Nanobody designs against an HTH cro/C1-type domain-containing protein

Target, the HTH cro/C1-type domain-containing protein: MANFNRLKVVLAEQQKTGKWLAEQIGKSNCTVSKWCSNSVQPDLKTLNDIANALNIDVKDLIVSSTNH

Starting nanobody, numbered sequentially along the chain: QVQLQESGGGLVQAGGSLRLSCAASGSTDILYYTGWYRQAPGKQRELLASIMIDGVANYADSVKDRFTISRDNAKNTVYLQINSLKPEDTAVYYCNSLLLDSSGRYDDYWGQGTQVTVSS

A model of the two together, with the target as the first chain:
């Protein structure tokens, strides 16, 4: 698993559940749970869909190693 | 040292156009995410447009009819075409990018900014 996401953190910051997100983008609760645990990564199209559902910059879902 | 470099800013008359460019210096890492921002005096920095490596772009509503973001994969460069410029577009324009290195890690970089001044 080369890249990590911040989905779990972002959902918590916006006070949204994984279930809510699953409903918004037409995915299973299981799939979203795997993204939140970083055991499976969403592809680029799905990252854009998640960002649009949360009304955030897609960058906010991506872990980087440099200063903010 | 890796740095993002913006270019293409300057003074332009209202109604004119500029093309801003963003490229990494000191690195061949891929511009995985690139966002163009601007900050006018006394205002917060705002995201104008972003583009991912797959070419999917997003725009702020305030600029979506006048600004176009694009990428040239061969040059590893991202452009912002800014058309029908108005005096209220006057600001420092910043490039931000997540660079993807050969190990699969993302590094977040900001450029120093390029001034765009629109005269009436």
């Amino acid at each position: 698993m080369a890249n990590f996401n911040r989905l779990k953190v972002v959902l918590a910051e916006q006070q949204k559940t994984g279930k809510w997100l699953a409903e918004q983008i037409g995915k299973s609760n299981c799939t979203v749970s795997k993204w939140c645990s970083n055991s499976v990564q969403p592809d680029l199209k799905t990252l854009n869909d998640i960002a649009n559902a949360l009304n955030i910059d897609v960058k906010d879902l991506i872990v980087s190693s440099t200063n903010h | 040292q890796v740095q993002l470099q913006e270019s293409g800013g300057g003074l332009v008359q209202a109604g004119g156009s500029l093309r801003l460019s963003c490229a990494a210096s000191g690195s061949t890492d891929i511009l995985y995410y690139t966002g163009w921002y601007r900050q006018a005096p006394g205002k917060q920095r705002e995201l104008l447009a972003s583009i991912m490596i797959d070419g999917v772009a997003n725009y702020a509503d305030s600029v979506k009819d006048r600004f176009t973001i694009s990428r040239d994969n061969a040059k590893n460069t991202v452009y912002l075409q800014i058309n029908s410029l108005k005096p209220e577009d006057t600001a420092v324009y910043y490039c931000n990018s997540l660079l993807l290195d050969s190990s699969g890690r993302y590094d977040d970089y900001w450029g120093q900014g390029t001034q765009v001044t629109v005269s009436s």

Every structure and every verdict on binding here comes from computation, not from experiment.

1. The first design puts p.Asp107Gln in CDR3 and gives a large predicted gain. Asp107 hydrogen-bonds to the target's Ser65, whereas the longer, neutral Gln107 reaches Asn67. The binder's Asp108 now pairs backbone to backbone with target Ser65 and Asn67, and its Leu98 meets Ser64, although Tyr106 leaves Asn3. The benefit may come from a better fit of CDR3 along the target's C-terminal tail. This design becomes the template.

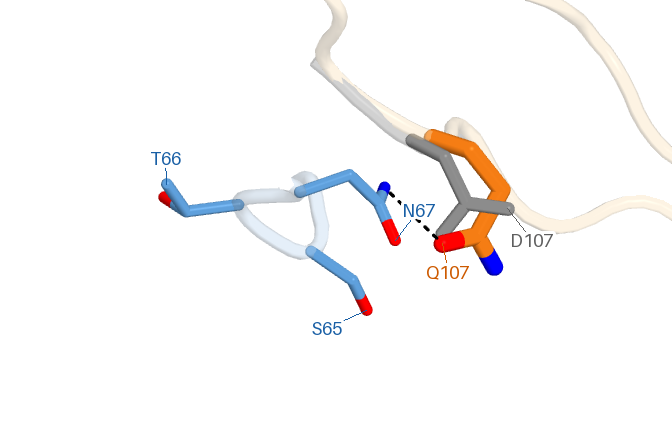
The p.Asp107Gln site, with the old side chain gray, the new one orange and target residues Ser65, Thr66 and Asn67 blue. Only one of the repeated predictions is pictured each time, with dashes for its possible hydrogen bonds; only those that persist from model to model count as bonds in the text.

2. With p.Tyr106Met/p.Asp108Glu, both in CDR3, the design ranks about level with the template. Met106 keeps the tyrosine's contacts with target Ile62, Ser64 and Ser65 and adds Phe4. Glu108 preserves the salt bridge to target Lys59 and picks up a hydrogen bond to Thr66. Elsewhere in the binder, Tyr37 bonds to Lys59 and Leu98 loses Ser64. The new contacts bring no net advantage, and the template stays.

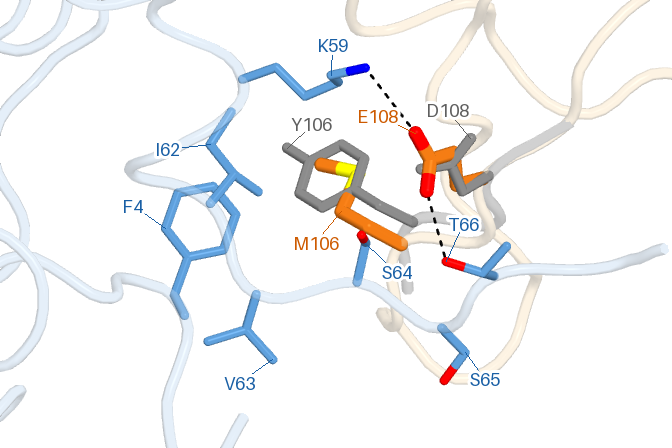
The p.Tyr106Met/p.Asp108Glu pair beside target Phe4, Lys59 and Ile62 through Thr66.

3. The CDR1 mutation p.Tyr33Trp ranks far worse. In the template, Tyr33 hydrogen-bonds to the target's Asp57 and lies against Asp57, Val58 and Lys59, where a loop enters a helix. With tryptophan, the model cannot place the nanobody reliably. The indole is bulkier and has no hydroxyl, and either difference could matter.

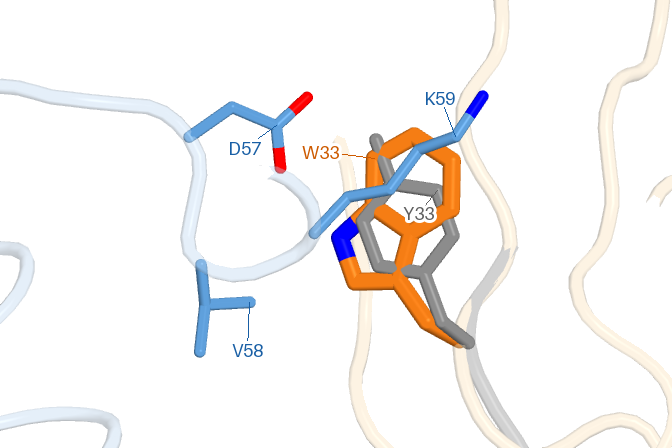
The p.Tyr33Trp variant laid onto the template's pose, with target Asp57, Val58 and Lys59.

4. On its own, p.Asp108Glu leaves predicted binding essentially unchanged. The longer side chain still forms the salt bridge with target Lys59 and now touches and hydrogen-bonds to Thr66, while the binder's Tyr37 again bonds to Lys59. In exchange, the main-chain pairing with Ser65 and Asn67 gives way to a different bond to Ser65, and binder Tyr109 loses Asn67. Either acid seems able to serve Lys59. The template keeps aspartate.

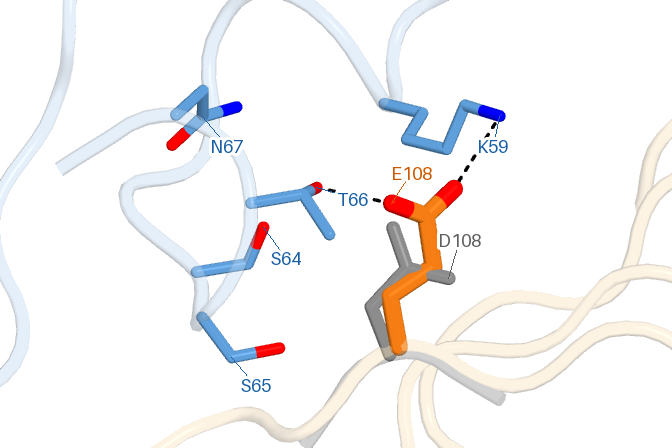
The p.Asp108Glu site with target Lys59 and Ser64 through Asn67.

5. Next comes p.Leu98Arg/p.Gly104Arg in CDR3, a large predicted loss. Leu98 rests against the target's Lys59, Ile62 and Ser64, while Gly104 only grazes Met1 and Asn3. The double mutant has no dependable docked structure. A positive charge in place of a hydrophobic contact beside Lys59 is a plausible cause, but this design cannot separate the two arginines.

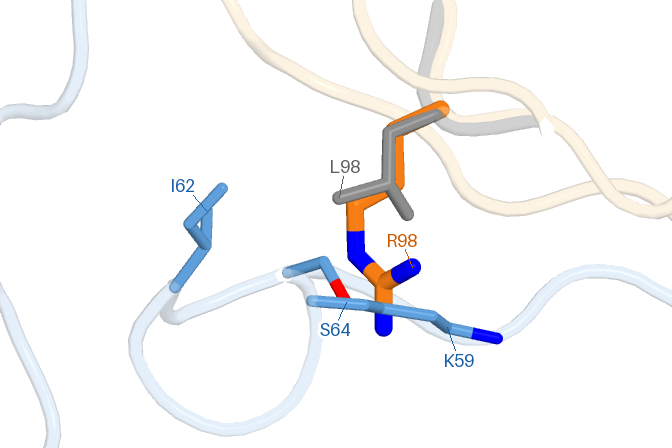
The p.Leu98Arg mutation laid onto the template's pose, near target Lys59, Ile62 and Ser64.

6. A design carrying p.Tyr33Leu scores far below the template. The nanobody adopts a different pose, with Leu33 against the target's Leu44 and Ile62 instead of the stretch from Asp57 to Lys59. Leucine finds hydrophobic partners, but it cannot make the tyrosine's hydrogen bond to Asp57. Since a larger and a smaller residue both fare badly, the site appears to want something specific to tyrosine.

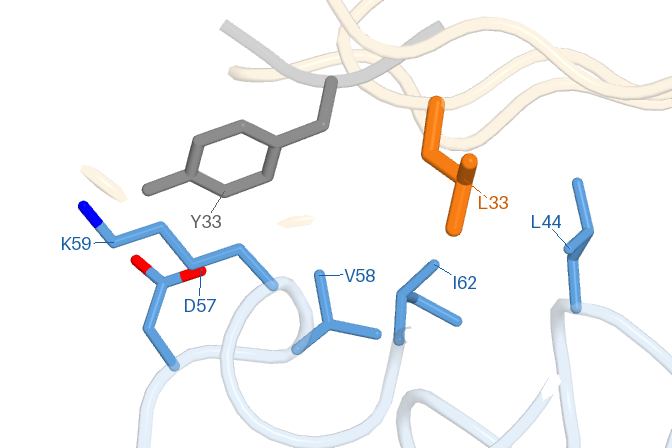
The p.Tyr33Leu site with target Leu44, Asp57, Val58, Lys59 and Ile62.

7. By the model, p.Gln107His makes the nanobody less likely to bind. Gln107 hydrogen-bonds to the target's Asn67, but His107 merely brushes Ser65. The binder also loses the backbone bond from Asp108 to Asn67 and the contact between Leu98 and Ser64, both of which arrived with glutamine. Perhaps the stiffer imidazole cannot follow the target's tail as the flexible amide does.

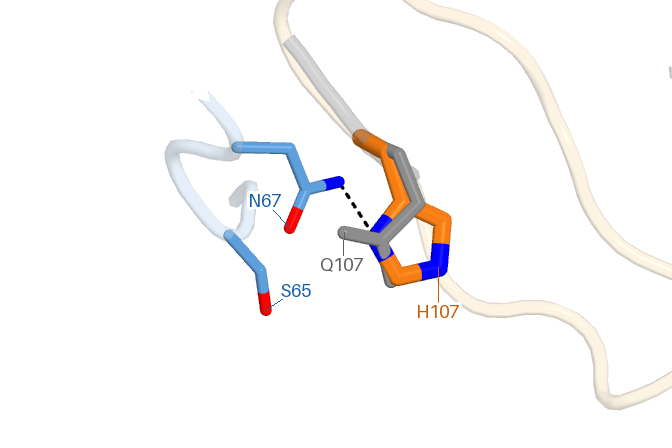
The p.Gln107His site beside target Ser65 and Asn67.

8. Combining CDR2 and CDR3 mutations, p.Met52Leu/p.Tyr106Met is predicted to bind better. Leu52 touches target Leu44 and Val58, just as methionine does, and Met106 again adds Phe4 to the tyrosine's contacts. The binder's Tyr32 also reaches Phe4, and its Asn58 hydrogen-bonds to target Asn48 and Asn52. Meanwhile binder Asp108 gives up its main-chain pairing with Ser65 and Asn67, and Tyr109 leaves Asn67. Fuller hydrophobic packing around Phe4 may help, but Met106 brought no net gain in design 2, and neither mutation is tested alone. Both pass into the new template.

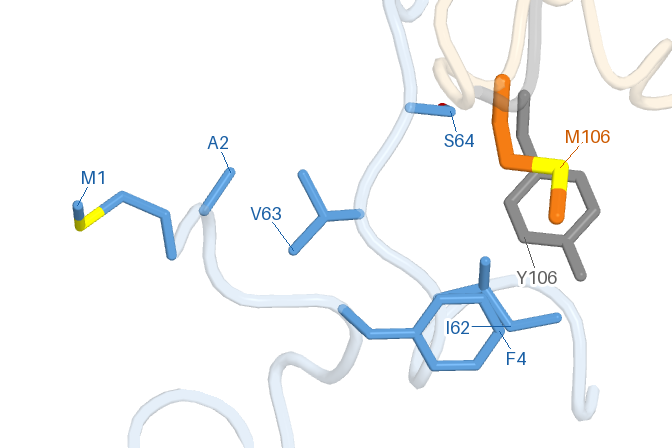
The p.Tyr106Met site with target Met1, Ala2, Phe4, Ile62, Val63 and Ser64.

9. In CDR2, p.Val56Ile scores above the template. Val56 touches the target's Asn48, and isoleucine, longer by one carbon, keeps that contact and extends to Lys45 on the same helix. The binder's Asn58 loses its bond to target Asn52. A little more nonpolar surface against the helix probably accounts for the predicted gain, and Ile56 is carried forward into the template.

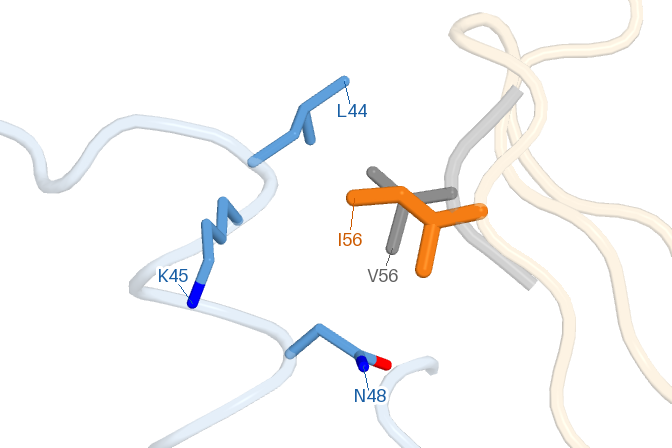
The p.Val56Ile site against target Leu44, Lys45 and Asn48.

10. Two CDR2 mutations, p.Asp54Lys/p.Ile56Phe, together rank far worse. The template has Asp54 against the target's Leu44 and Ile56 against Lys45 and Asn48, but the variant yields no trustworthy pose. Lysine brings positive charge toward a helix that already carries Lys45, and phenylalanine may be too large for the space isoleucine fills. Either or both could be responsible.

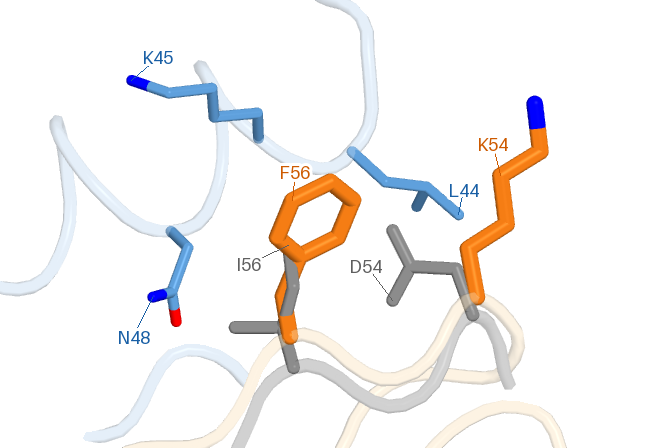
The p.Asp54Lys/p.Ile56Phe pair by target Leu44, Lys45 and Asn48.

11. The mutation p.Leu98Met brings a predicted loss. Met98 contacts the same target residues as leucine, Lys59 and Ile62, yet the hydrogen bond from framework Tyr37 to the target's Asp57 disappears. Branched leucine may fit this spot more snugly than flexible methionine and so keep its neighbors in register, though the local contacts do not show it.

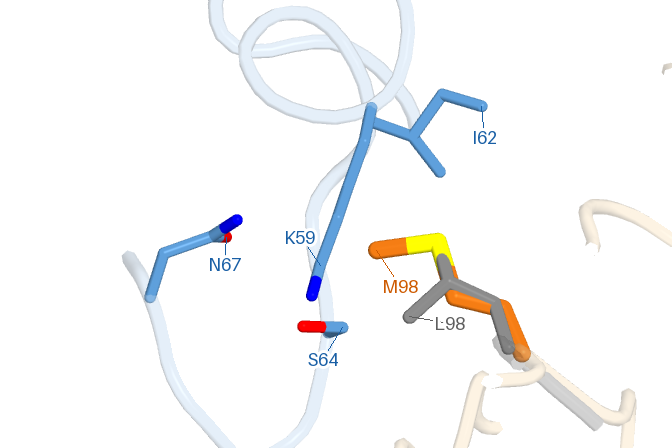
The p.Leu98Met site with target Lys59, Ile62, Ser64 and Asn67.

12. Introduced alone, p.Leu98Arg is predicted to bind far worse. No credible complex emerges once the leucine against target Lys59 and Ile62 is replaced. Arg98 is thus enough to upset this template, and it could also explain design 5 without any help from Arg104. Together with the milder loss for methionine, this suggests that the position needs a compact hydrophobic side chain and copes especially badly with a long cation next to Lys59.

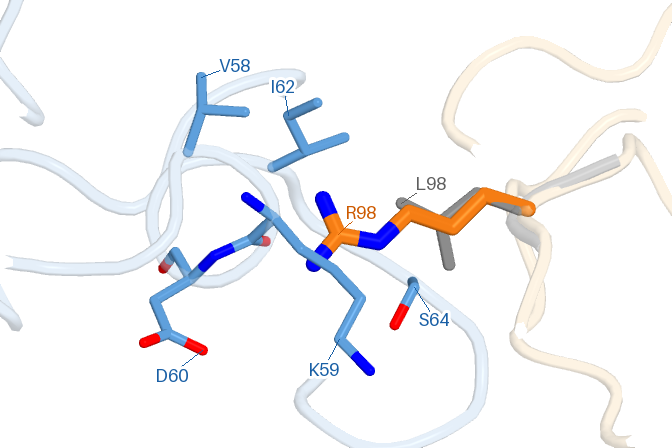
The p.Leu98Arg variant laid onto the template's pose, with target Val58, Lys59, Asp60, Ile62 and Ser64.

13. With p.Tyr33Lys/p.Leu52Phe, spanning CDR1 and CDR2, the design falls far below the template in the ranking. Both original residues touch the target's Val58, and Tyr33 also engages Asp57 and Lys59. Lysine might in principle pair with Asp57, but the model settles on no convincing arrangement. Losing the tyrosine could be sufficient, given designs 3 and 6, so little can be concluded about Phe52.

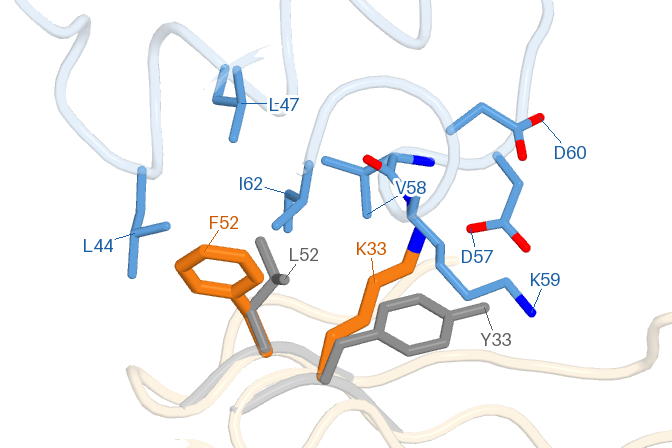
The p.Tyr33Lys/p.Leu52Phe variant laid onto the template's pose, near target Leu44, Asp57, Val58, Lys59 and Ile62.

14. The single CDR2 mutation p.Asp54His ranks worse. Histidine sits against the target's Leu44, as aspartate does, so the contacts offer no explanation. Both replacements tried here remove a negative charge and add size, which hints that a small acid suits the neighborhood of target Lys45, although Asp54 makes no salt bridge in the model.

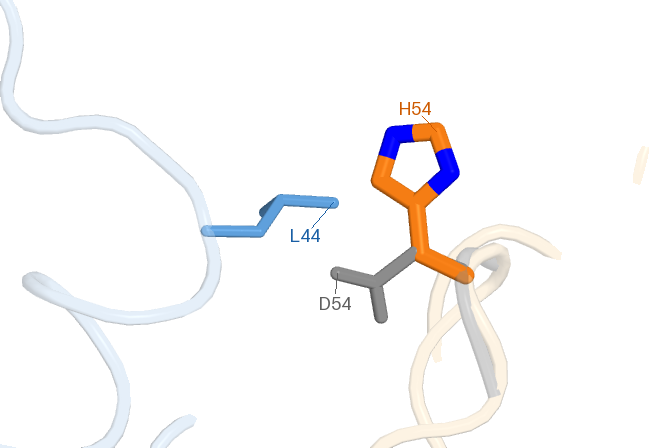
The p.Asp54His site next to target Leu44.

15. For p.Asp108Asn, the model predicts a large loss. Asp108 forms the salt bridge with target Lys59, hydrogen-bonds to Ser65 and Thr66, and leans on Thr66. Asparagine has nearly the same shape and can still make hydrogen bonds, yet the binding mode becomes uncertain. Since glutamate is tolerated in design 4, the negative charge looks more important than the length of the side chain.

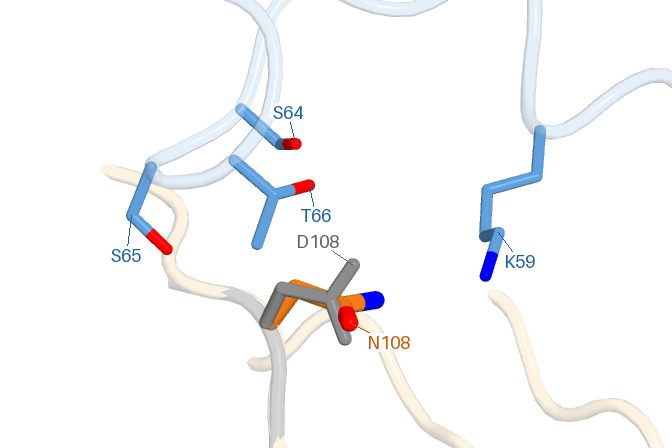
The p.Asp108Asn variant laid onto the template's pose, with target Lys59, Ser64, Ser65 and Thr66.

16. The design with p.Tyr33Phe is far less likely to bind, by the model. Phe33 keeps the ring against the target's Asp57, Val58 and Lys59, and only the hydrogen bond to Asp57 is lost. This is the cleanest comparison at the position, because the side chains differ by just a hydroxyl. That group appears essential, which fits the poor results with tryptophan, leucine and lysine as well.

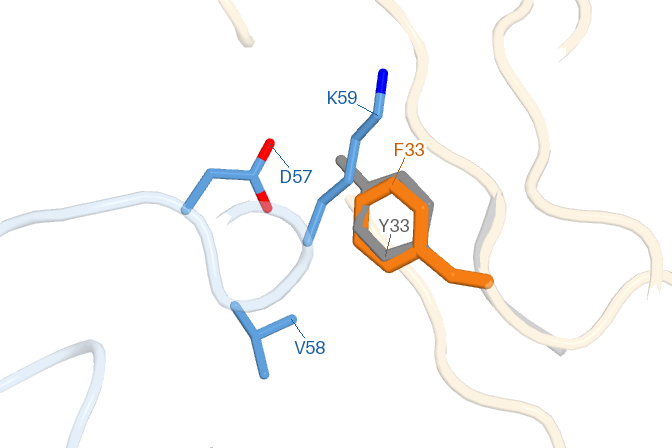
The p.Tyr33Phe site against target Asp57, Val58 and Lys59.

17. Back in CDR2, p.Ile53Leu scores below the template. Both isomers make only glancing contact with the target's Leu44, and the interface does not account for the difference. The β-branched isoleucine may help shape the loop that presents Leu52, Asp54 and Ile56, but that is conjecture.

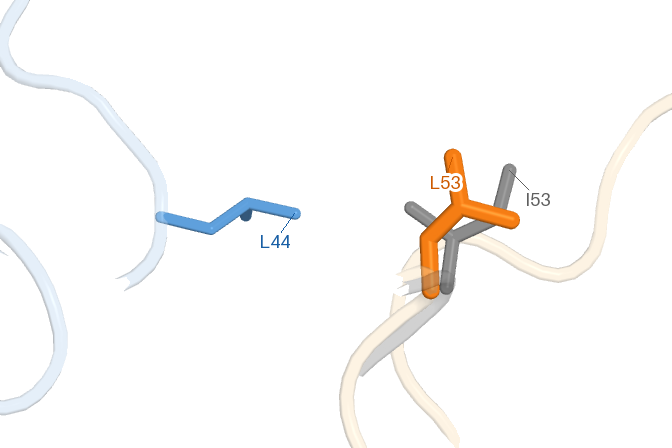
The p.Ile53Leu site near target Leu44.

18. Pairing CDR1 and CDR3 mutations, p.Tyr32Arg/p.Asp108Asn is predicted to bind much worse. Tyr32 covers a hydrophobic patch formed by the target's Phe4, Leu44 and Ile62, and Asp108 supplies the salt bridge to Lys59. With both replaced, the docking is unreliable. Arginine seems a poor match for that patch, but Asn108 alone already has this effect, so the cost of Arg32 remains unknown.

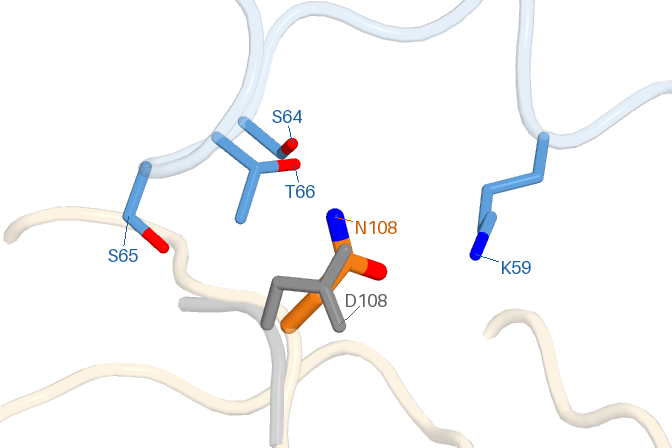
The p.Asp108Asn mutation laid onto the template's pose, beside target Lys59 and Ser64 through Thr66.

The best design overall is design 9, which carries p.Met52Leu/p.Val56Ile/p.Tyr106Met/p.Asp107Gln. It ranks far better than the starting nanobody, and its interface is predicted with confidence.

Its sequence is: QVQLQESGGGLVQAGGSLRLSCAASGSTDILYYTGWYRQAPGKQRELLASILIDGIANYADSVKDRFTISRDNAKNTVYLQINSLKPEDTAVYYCNSLLLDSSGRMQDYWGQGTQVTVSS

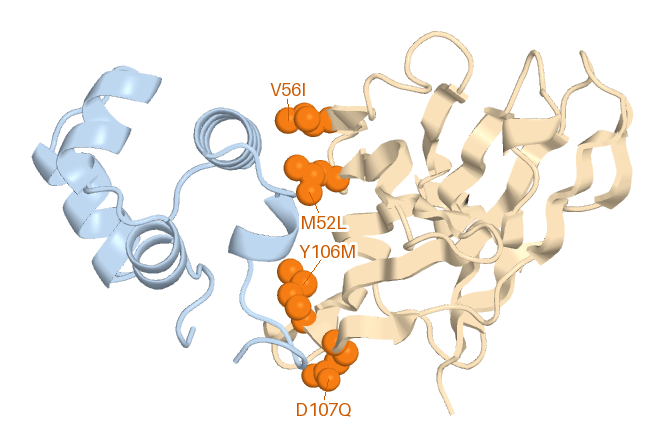
The whole final complex, with the target pale blue, the binder pale orange and the side chains that differ from the start as orange spheres.

The predictions favor a binder that meets the target's Asp57 and Lys59 with precise polar partners. Binder position 33 wants tyrosine, with its ring along Asp57, Val58 and Lys59 and its hydroxyl bonded to Asp57. Position 108 wants an acid for Lys59, and aspartate and glutamate do about equally well where compared. The binder's Tyr37 and Leu47 at Asp57, and its Asn96 at Lys59, complete this region, though none of them is varied.

Around that center, the model favors hydrophobic side chains of moderate size: leucine at 98 against target Lys59 and Ile62, and isoleucine at 56 against Lys45 and Asn48. Leu52 on target Val58 and Met106 on Phe4, Ile62 and Ser64 are favored as a pair, while Tyr32 covers Phe4, Leu44 and Ile62. Glutamine is the best residue tried at 107, although its hydrogen bond to target Asn67 is no longer evident in the final complex. Ile53 and Asp54 are best retained, for reasons the contacts leave open.

The predictions argue most strongly against replacing Tyr33, neutralizing position 108 or putting arginine at 98. Every design that adds a lysine or arginine ranks far worse, although only Arg98 is tested alone. Even conservative swaps, such as methionine at 98 or leucine at 53, carry a predicted cost.